Side-chain swaps in an antibody Fv modelled against the bacterial ribonuclease VapC

Target sequence: MRILLDTNTYVAFQYGHPGVVECVARATGIDFSTVVAGELLHGFHKGGRFDENRQRLHDFLSRPEVNVLPVTLNTADRFGRIMAALRTKGCPIPVNDVWIAAHAFESGADLVTFDRHFEAVEGLALKLITL

Starting Fv sequence: VH: EVQLQESGPSLVKPSQTLSLTCSVTGDSITTKDWSWIRKFPGNKLEYMGYIKKSGDTYYHPSLKSRISITRDTSKNQYYLQLNSVTTEDTATYYCARDDLDYWGQGTSVTVSS VL: DIVLTQSPATLSVTPGDSVSLSCRASQSIGLALHWYQQKSHESPRLLIKYLSIRVSGIPSRFSGSGSGTDFTLSINSVETEDFGMYFCQQSDDLPYTFGGGTKLEIK

Backbone model:
């Protein structure tokens, strides 16, 4: 099965979270959102370990099973549909999480997350991991 | 097994320089980042700074004018130098690896006339 | 600087009790919250890294939880060796900062 990690599950993978490590080990392919990459790089710039963290990200993205997803007009259409549906339901989630959900929809991957707020996104395939 | 050990004076006079050594065994100091942390009386911990495996340093802004962290890779040691100490620098000083996963035993330093 | 506020300052319990220690951050720090134990005359010992990841060798009675700004260290069935100080620490932004600690003591 194909998976897509959100920002927190990528970080947890890198630091050895058993549930996320198992999930990555079973995956046949990994789609990777450029929105997640942006959040990670922002965090790397805030901390004192930018070079090490950037190298880890580079190594992960270089895996043959990892496919990096750009933001396109098709992504933007999906984003708009999700945002409108969430507003109608009164269940807002952070804007970047909506972009991440749009990428998971677009690629057909299971979104691997700790966050239950993604359950508000109708039709999204979720793999909820316990912290 | 990674081990860190602090060494240096236990008593320093005000206005003098505090100099501490961290000796590392079981790991190479050129492959990790290395930190200094201190614990004041009353259990307040302060992150003082680090030296990266590249040799680049970071210092807490409140200490930046007085602190120096250096290393000697041939001895597998890194060092803390804190200039112009006052009684407010009285603390237990720790060296630590990376994400603070390995700590030295700590060395108690009193600044007193 | 990111301020970490720990509560309570002191927690008095009997061995076998289950307890929760709180750490609150002055801004969101994501998963970058770590927990340390420090017993009398010892150096700090890392228990939990990145919110919920137990370090190798740490008993399963220790667990971490929370999100964003509110974090909890839980100890199920406190044992006599668990008494001591507990600190949270953030690594989201420099300078890294510690909480003021919670003392876990025998009732």
């Amino acid at each position: 099965m194909r998976i897509l990690l959100d920002t927190n599950t990528y970080v947890a993978f890198q630091y050895g979270h058993p549930g996320v490590v198992e999930c990555v080990a079973r995956a046949t392919g990994i789609d990777f959102s450029t929105v997640v990459a942006g959040e990670l790089l922002h965090g790397f710039h805030k901390g004192g370990r930018f070079d090490e963290n950037r190298q880890r990200l580079h190594d992960f993205l270089s895996r043959p099973e990892v496919n990096v997803l750009p933001v396109t007009l098709n992504t933007a259409d999906r984003f708009g549909r999700i945002m409108a549906a969430l507003r109608t339901k009164g269940c807002p989630i952070p804007v970047n999480d909506v972009w991440i959900a749009a990428h998971a929809f677009e690629s057909g991957a299971d979104l691997v997350t700790f966050d239950r707020h993604f359950e508000a996104v109708e039709g999204l395939a979720l793999k909820l991991i316990t912290l | 097994e990674v081990q860190l050990q602090e060494s240096g004076p236990s008593l320093v006079k005000p206005s003098q320089t505090l100099s501490l050594t961290c000796s590392v065994t079981g790991d190479s100091i050129t492959t990790k980042d290395w930190s200094w942390i201190r614990k004041f009386p009353g259990n307040k911990l302060e992150y003082m700074g680090y030296i990266k495996k590249s040799g680049d340093t970071y210092y807490h802004p409140s200490l930046k004018s007085r602190i120096s962290i250096t290393r000697d890779t041939s001895k597998n040691q890194y060092y803390l130098q804190l200039n112009s100490v006052t009684t407010e620098d009285t603390a237990t000083y720790y060296c630590a690896r990376d994400d603070l996963d390995y700590w030295g035993q700590g060395t108690s330093v009193t600044v007193s006339s | 600087d990111i301020v970490l506020t720990q509560s309570p300052a002191t927690l008095s319990v009997t061995p076998g009790d289950s307890v929760s220690l709180s750490c609150r951050a002055s801004q969101s720090i994501g998963l970058a919250l770590h927990w340390y134990q420090q017993k009398s005359h010892e150096s700090p010992r890392l228990l939990i890294k990145y919110l919920s990841i137990r370090v190798s060798g740490i008993p399963s009675r220790f667990s971490g939880s929370g999100s964003g700004t509110d974090f909890t260290l839980s100890i199920n069935s406190v044992e006599t060796e668990d008494f001591g100080m507990y600190f949270c620490q953030q690594s989201d932004d420099l300078p890294y900062t510690f909480g003021g600690g919670t003392k876990l003591e025998i009732k």

The site on VapC comprised helical residues Asn8, Val11, Ala12, Tyr15, Gly43, Lys46 and Glu52, and loop residues Gly16, His17, Gly47, Gly48, Arg49 and Leu131. Target residues carry no prefix, whereas H: and L: mark the binder's heavy and light chains, each numbered sequentially rather than by an antibody scheme. All structures, and each swap's effect on binding, were computed rather than measured. Every variant was built on and compared with the parent, the best design up to that point.

H:p.Asp99Asn appeared detrimental to predicted binding. In the parent, this CDR-H3 aspartate formed a salt bridge with Arg49, whereas the variant could not be placed reliably on the target. Asparagine is similar in shape but neutral, which suggested that the charge mattered.

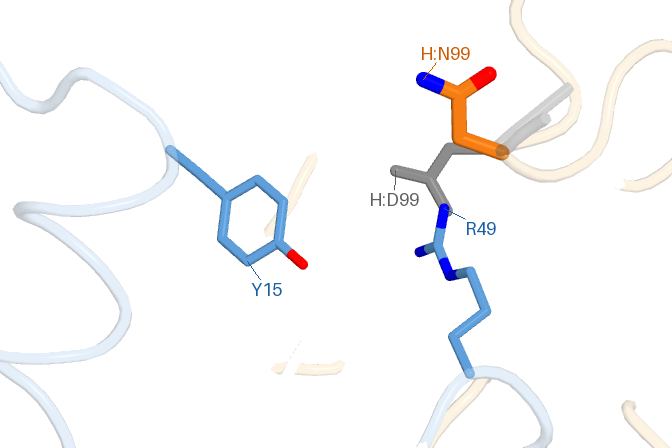
H:p.Asp99Asn near Tyr15 and Arg49, with the old side chain gray, the new one orange and target residues blue, as in every close-up. In every panel, a dashed line is a polar contact in that particular model; the text goes by what most predictions agree on, which may be fewer bonds.

Following L:p.Leu94Pro, the Fv was predicted to bind more weakly. The CDR-L3 leucine had rested against Gly47 and Gly48, and no dependable complex emerged with proline. Proline restricts the backbone and lacks an amide hydrogen, either of which might have disturbed the fit against this loop.

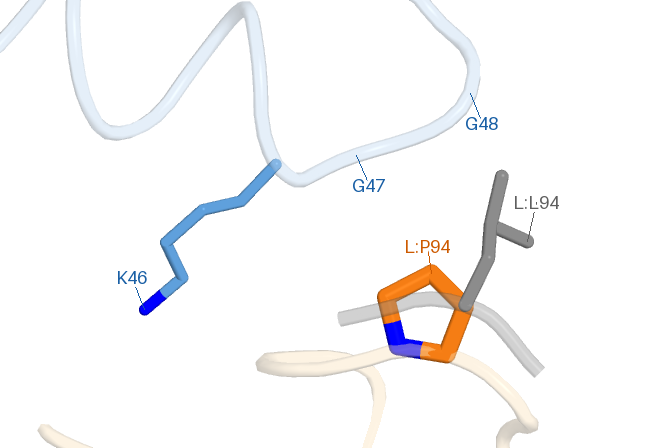
L:p.Leu94Pro beside Lys46, Gly47 and Gly48.

With L:p.Leu94Phe, computed binding came out weaker than for the parent. The binding mode became uncertain, leaving the ring's contacts unknown. Glycines let a partner approach the backbone closely, and the space that held leucine may have been too tight for phenylalanine.

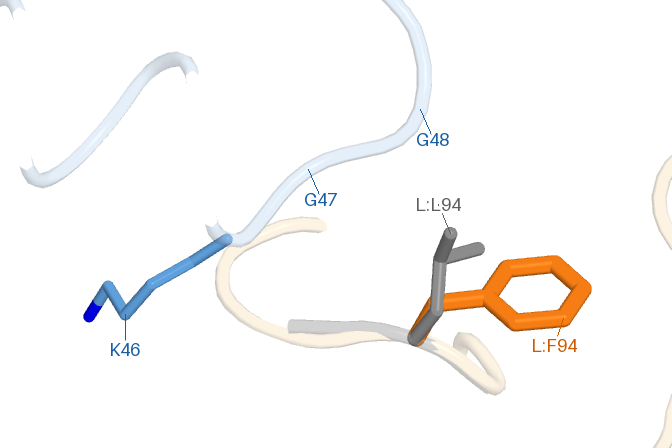
L:p.Leu94Phe laid onto the parent's pose, with Lys46, Gly47 and Gly48.

Carrying L:p.Tyr50Pro, the binder was impaired in predicted binding. The CDR-L2 tyrosine had both packed against Tyr15 and hydrogen-bonded to it. Proline offers neither an aromatic face nor a hydroxyl, which probably explained why the variant found no well-defined position.

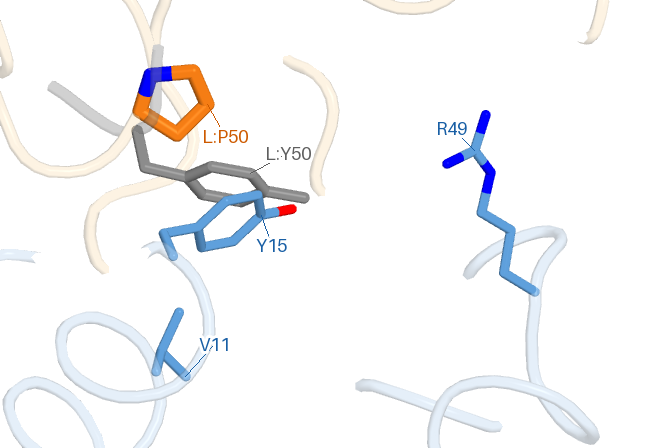
L:p.Tyr50Pro with Val11, Tyr15 and Arg49.

The binder with L:p.Leu31Gly was expected to bind less avidly than the parent. This CDR-L1 leucine had lain against Asn8 and Val11, and the glycine variant gave no trustworthy model of the complex. Removing the side chain presumably left that helical surface uncovered.

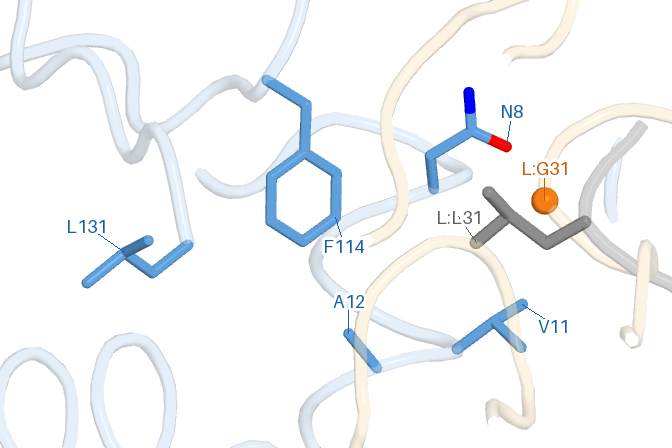
L:p.Leu31Gly with Asn8, Val11, Ala12, Phe114 and Leu131.

Engineering in H:p.Asp99Thr made the Fv a looser partner in the model. As with asparagine, its placement was unresolved. Neither neutral residue could reproduce the salt bridge to Arg49, strengthening the inference that this parent needed a carboxylate here.

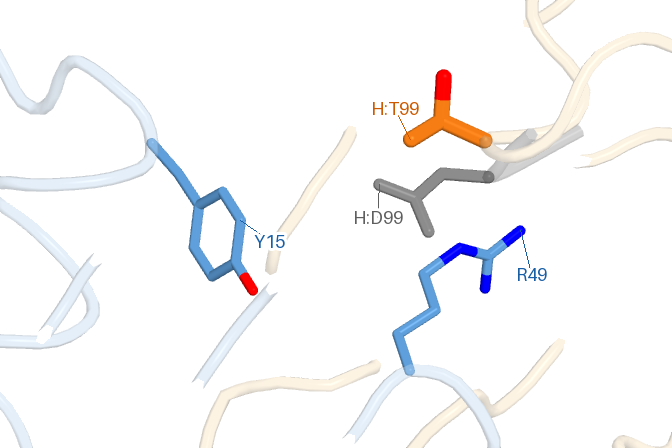
H:p.Asp99Thr near Tyr15 and Arg49.

L:p.Lys49Ile appeared to lower predicted binding. This framework lysine only grazed Tyr15, yet the variant lacked a reliable orientation on the target. So slight a contact did not explain the result, although an indirect effect on the adjoining CDR-L2 was possible.

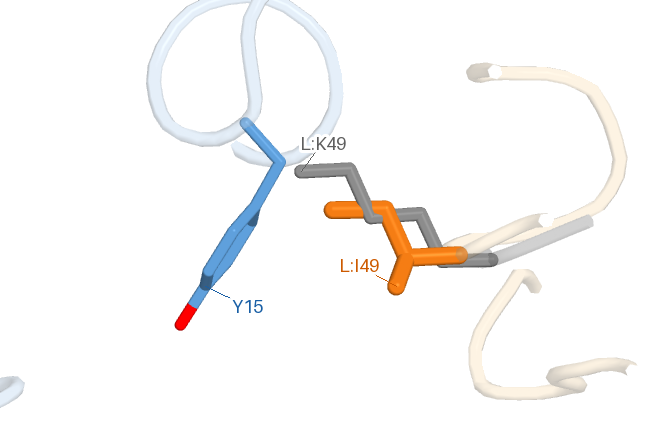
L:p.Lys49Ile near Tyr15.

Following L:p.Tyr50Ile, modelled binding was weaker. The tyrosine's packing and hydrogen bond with Tyr15 gave way to an uncertain complex. Because isoleucine is hydrophobic and spares the backbone proline's constraint, the two swaps together pointed to a need for the ring, the hydroxyl or both.

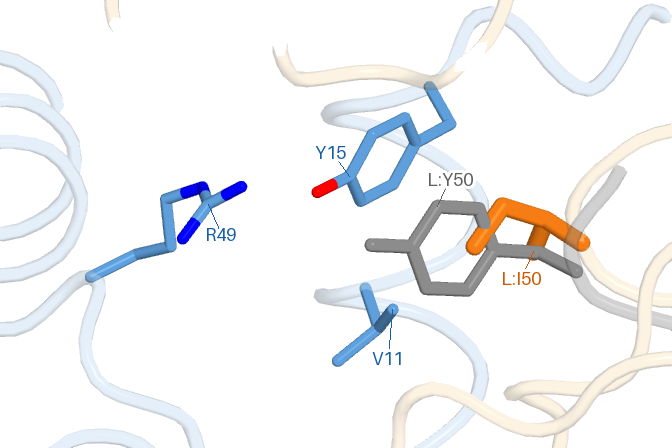
L:p.Tyr50Ile with Val11, Tyr15 and Arg49.

With L:p.Leu31Ser, predicted binding fell below that of the parent, and no arrangement of the partners was convincing. Small and polar, serine was probably little better than glycine at replacing leucine's cover over Asn8 and Val11.

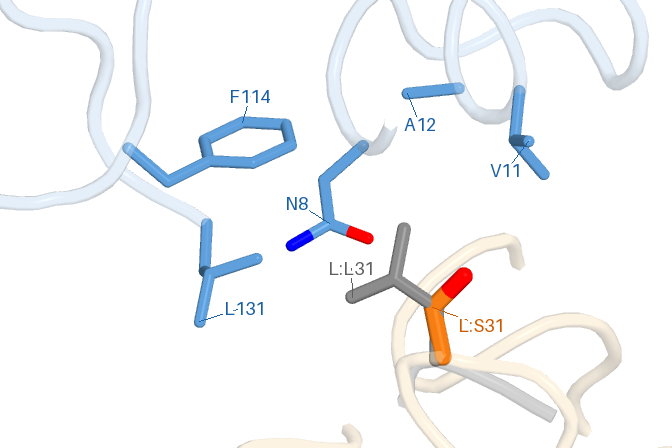
L:p.Leu31Ser with Asn8, Val11, Ala12, Phe114 and Leu131.

Carrying L:p.Asp93Glu, the binder was improved in predicted binding. The CDR-L3 aspartate had scarcely reached Lys46, whereas glutamate packed against it, next to the salt bridge that L:Asp92 made with the same lysine in the starting design. Charge was unchanged, so the gain probably came from the reach of the extra methylene. This variant became the parent.

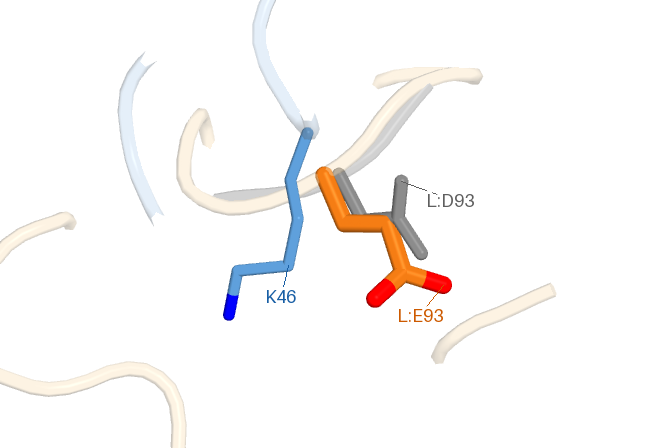
L:p.Asp93Glu beside Lys46.

The binder with L:p.Leu31Tyr was expected to bind far less avidly than the new parent. In that parent, leucine contacted Ala12 as well as Asn8 and Val11, but with tyrosine the complex could not be modelled with confidence. A patch poorly served by small residues apparently had no room for a large ring either.

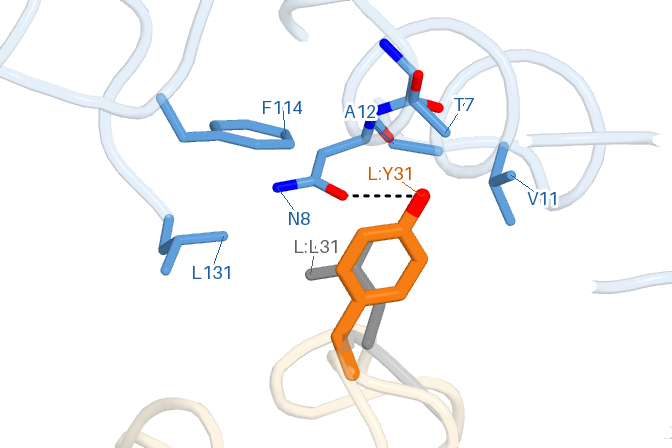
L:p.Leu31Tyr with Thr7, Asn8, Val11, Ala12, Phe114 and Leu131.

Introducing L:p.Leu51Asp gave the target a looser predicted partner. The CDR-L2 leucine had packed against Leu131, which aspartate merely brushed, and L:Leu31 also lost its contact with Val11. A short, charged side chain is a poor match for leucine, and the disturbance seemed to spread to the neighbouring nonpolar contact.

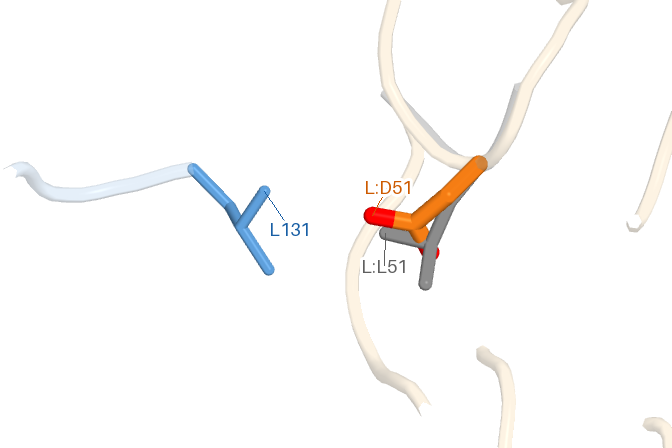
L:p.Leu51Asp beside Leu131.

L:p.Leu51Tyr appeared strongly detrimental to computed binding. In place of the packing between the leucine and Leu131, there was no credible binding mode. Taken with the aspartate result, this suggested that the position required moderate size as well as nonpolar character.

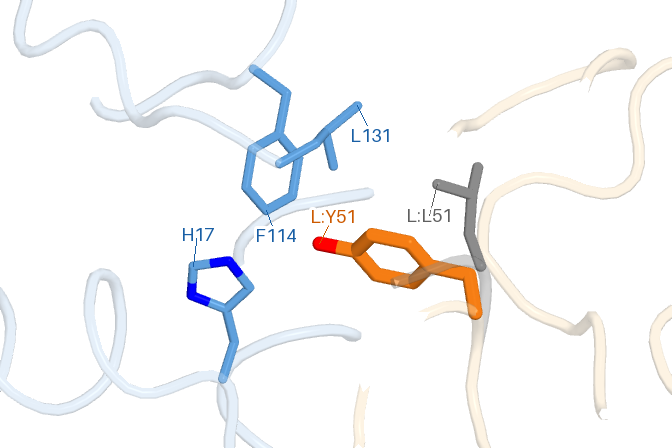
L:p.Leu51Tyr with His17, Phe114 and Leu131.

Following L:p.Leu31Ile, the Fv was predicted to bind more strongly. Isoleucine touched Asn8, Val11 and Ala12 just as leucine had, so the contacts alone did not account for the gain. Branching nearer the backbone may have given a closer fit while preserving the size and hydrophobicity that glycine, serine and tyrosine had altered. The swap joined L:p.Asp93Glu in the parent.

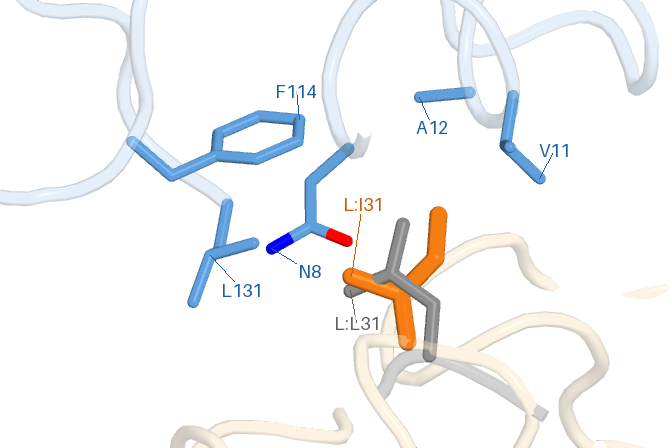
L:p.Leu31Ile with Asn8, Val11, Ala12, Phe114 and Leu131.

With L:p.Leu94Thr, computed binding came out about equal to that of the parent. Threonine kept the main-chain hydrogen bond that leucine made with Lys46 in this parent, stayed against Gly47 and added a hydrogen bond to the Lys46 backbone. It gave up packing on Gly48, while the packing of H:Tyr50 moved from Gly48 to Arg49. These changes seemed to cancel, and leucine was retained. Unlike proline and phenylalanine, threonine brought neither a constrained backbone nor added bulk.

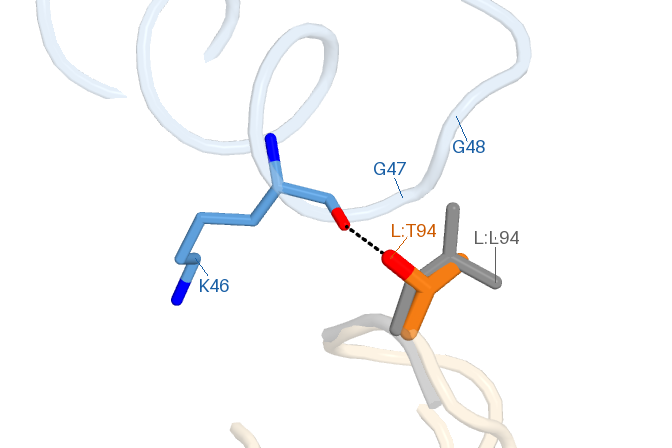
L:p.Leu94Thr beside Lys46, Gly47 and Gly48.

Carrying L:p.Ser91Asp, the binder surpassed the parent in predicted binding. The CDR-L3 serine had made no consistent contact with the target, whereas aspartate formed a salt bridge with Arg49, and H:Asp98 gained one with the same arginine. A guanidinium group can engage several carboxylates, and this shared pairing plausibly produced the improvement. The swap was kept.

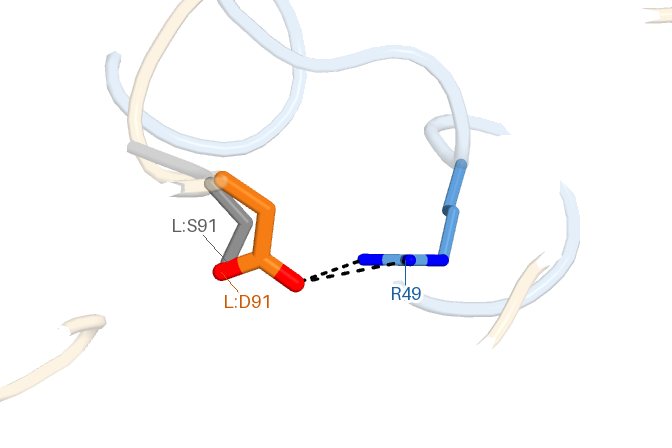
L:p.Ser91Asp beside Arg49.

The best design overall was L:p.Leu31Ile + L:p.Ser91Asp + L:p.Asp93Glu, with the heavy chain unchanged. Its predicted binding was far better than that of the starting Fv, and its interface was modelled with confidence.

Final Fv sequence: VH: EVQLQESGPSLVKPSQTLSLTCSVTGDSITTKDWSWIRKFPGNKLEYMGYIKKSGDTYYHPSLKSRISITRDTSKNQYYLQLNSVTTEDTATYYCARDDLDYWGQGTSVTVSS VL: DIVLTQSPATLSVTPGDSVSLSCRASQSIGIALHWYQQKSHESPRLLIKYLSIRVSGIPSRFSGSGSGTDFTLSINSVETEDFGMYFCQQDDELPYTFGGGTKLEIK

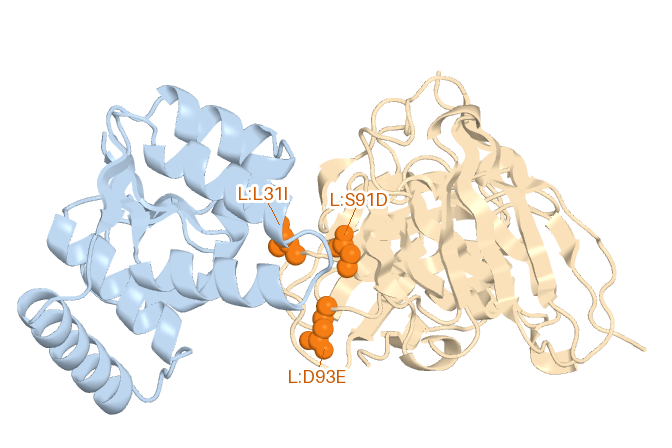
The whole final complex, with the target pale blue, the binder pale orange and side chains that differ from the start shown as orange spheres.

Overall, the predictions favoured acidic side chains facing the target's basic loop region. Arg49 paired with L:Asp91 and H:Asp98 in the final model, while Lys46 formed a salt bridge with L:Asp92 and was better served by the longer glutamate at L:93. Neutral swaps at H:Asp99 were unfavourable in the starting design, although its salt bridge was not among the final contacts. Between these basic residues, the glycines accepted leucine or threonine at L:94, and the Gly48 backbone was hydrogen-bonded by H:Tyr50, H:Lys52 and L:Tyr96. Those hydrogen-bonding residues were never varied, nor was H:Asp33, which remained close to the like-charged Glu52.

Across the rest of the site, the predictions favoured medium-sized aliphatic residues: isoleucine at L:31 against Asn8, Val11 and Ala12, and leucine at L:51 against Leu131. Tyr15 was best partnered by tyrosine at L:50, with the untested L:Ile53 also covering it and His17. The models argued against small residues at L:31, aspartate at L:51, proline at L:50 or L:94, isoleucine at L:49 or L:50, and phenylalanine at L:94. Above all, they disfavoured tyrosine at L:31 or L:51, where the nonpolar contacts appeared to leave little room for a ring.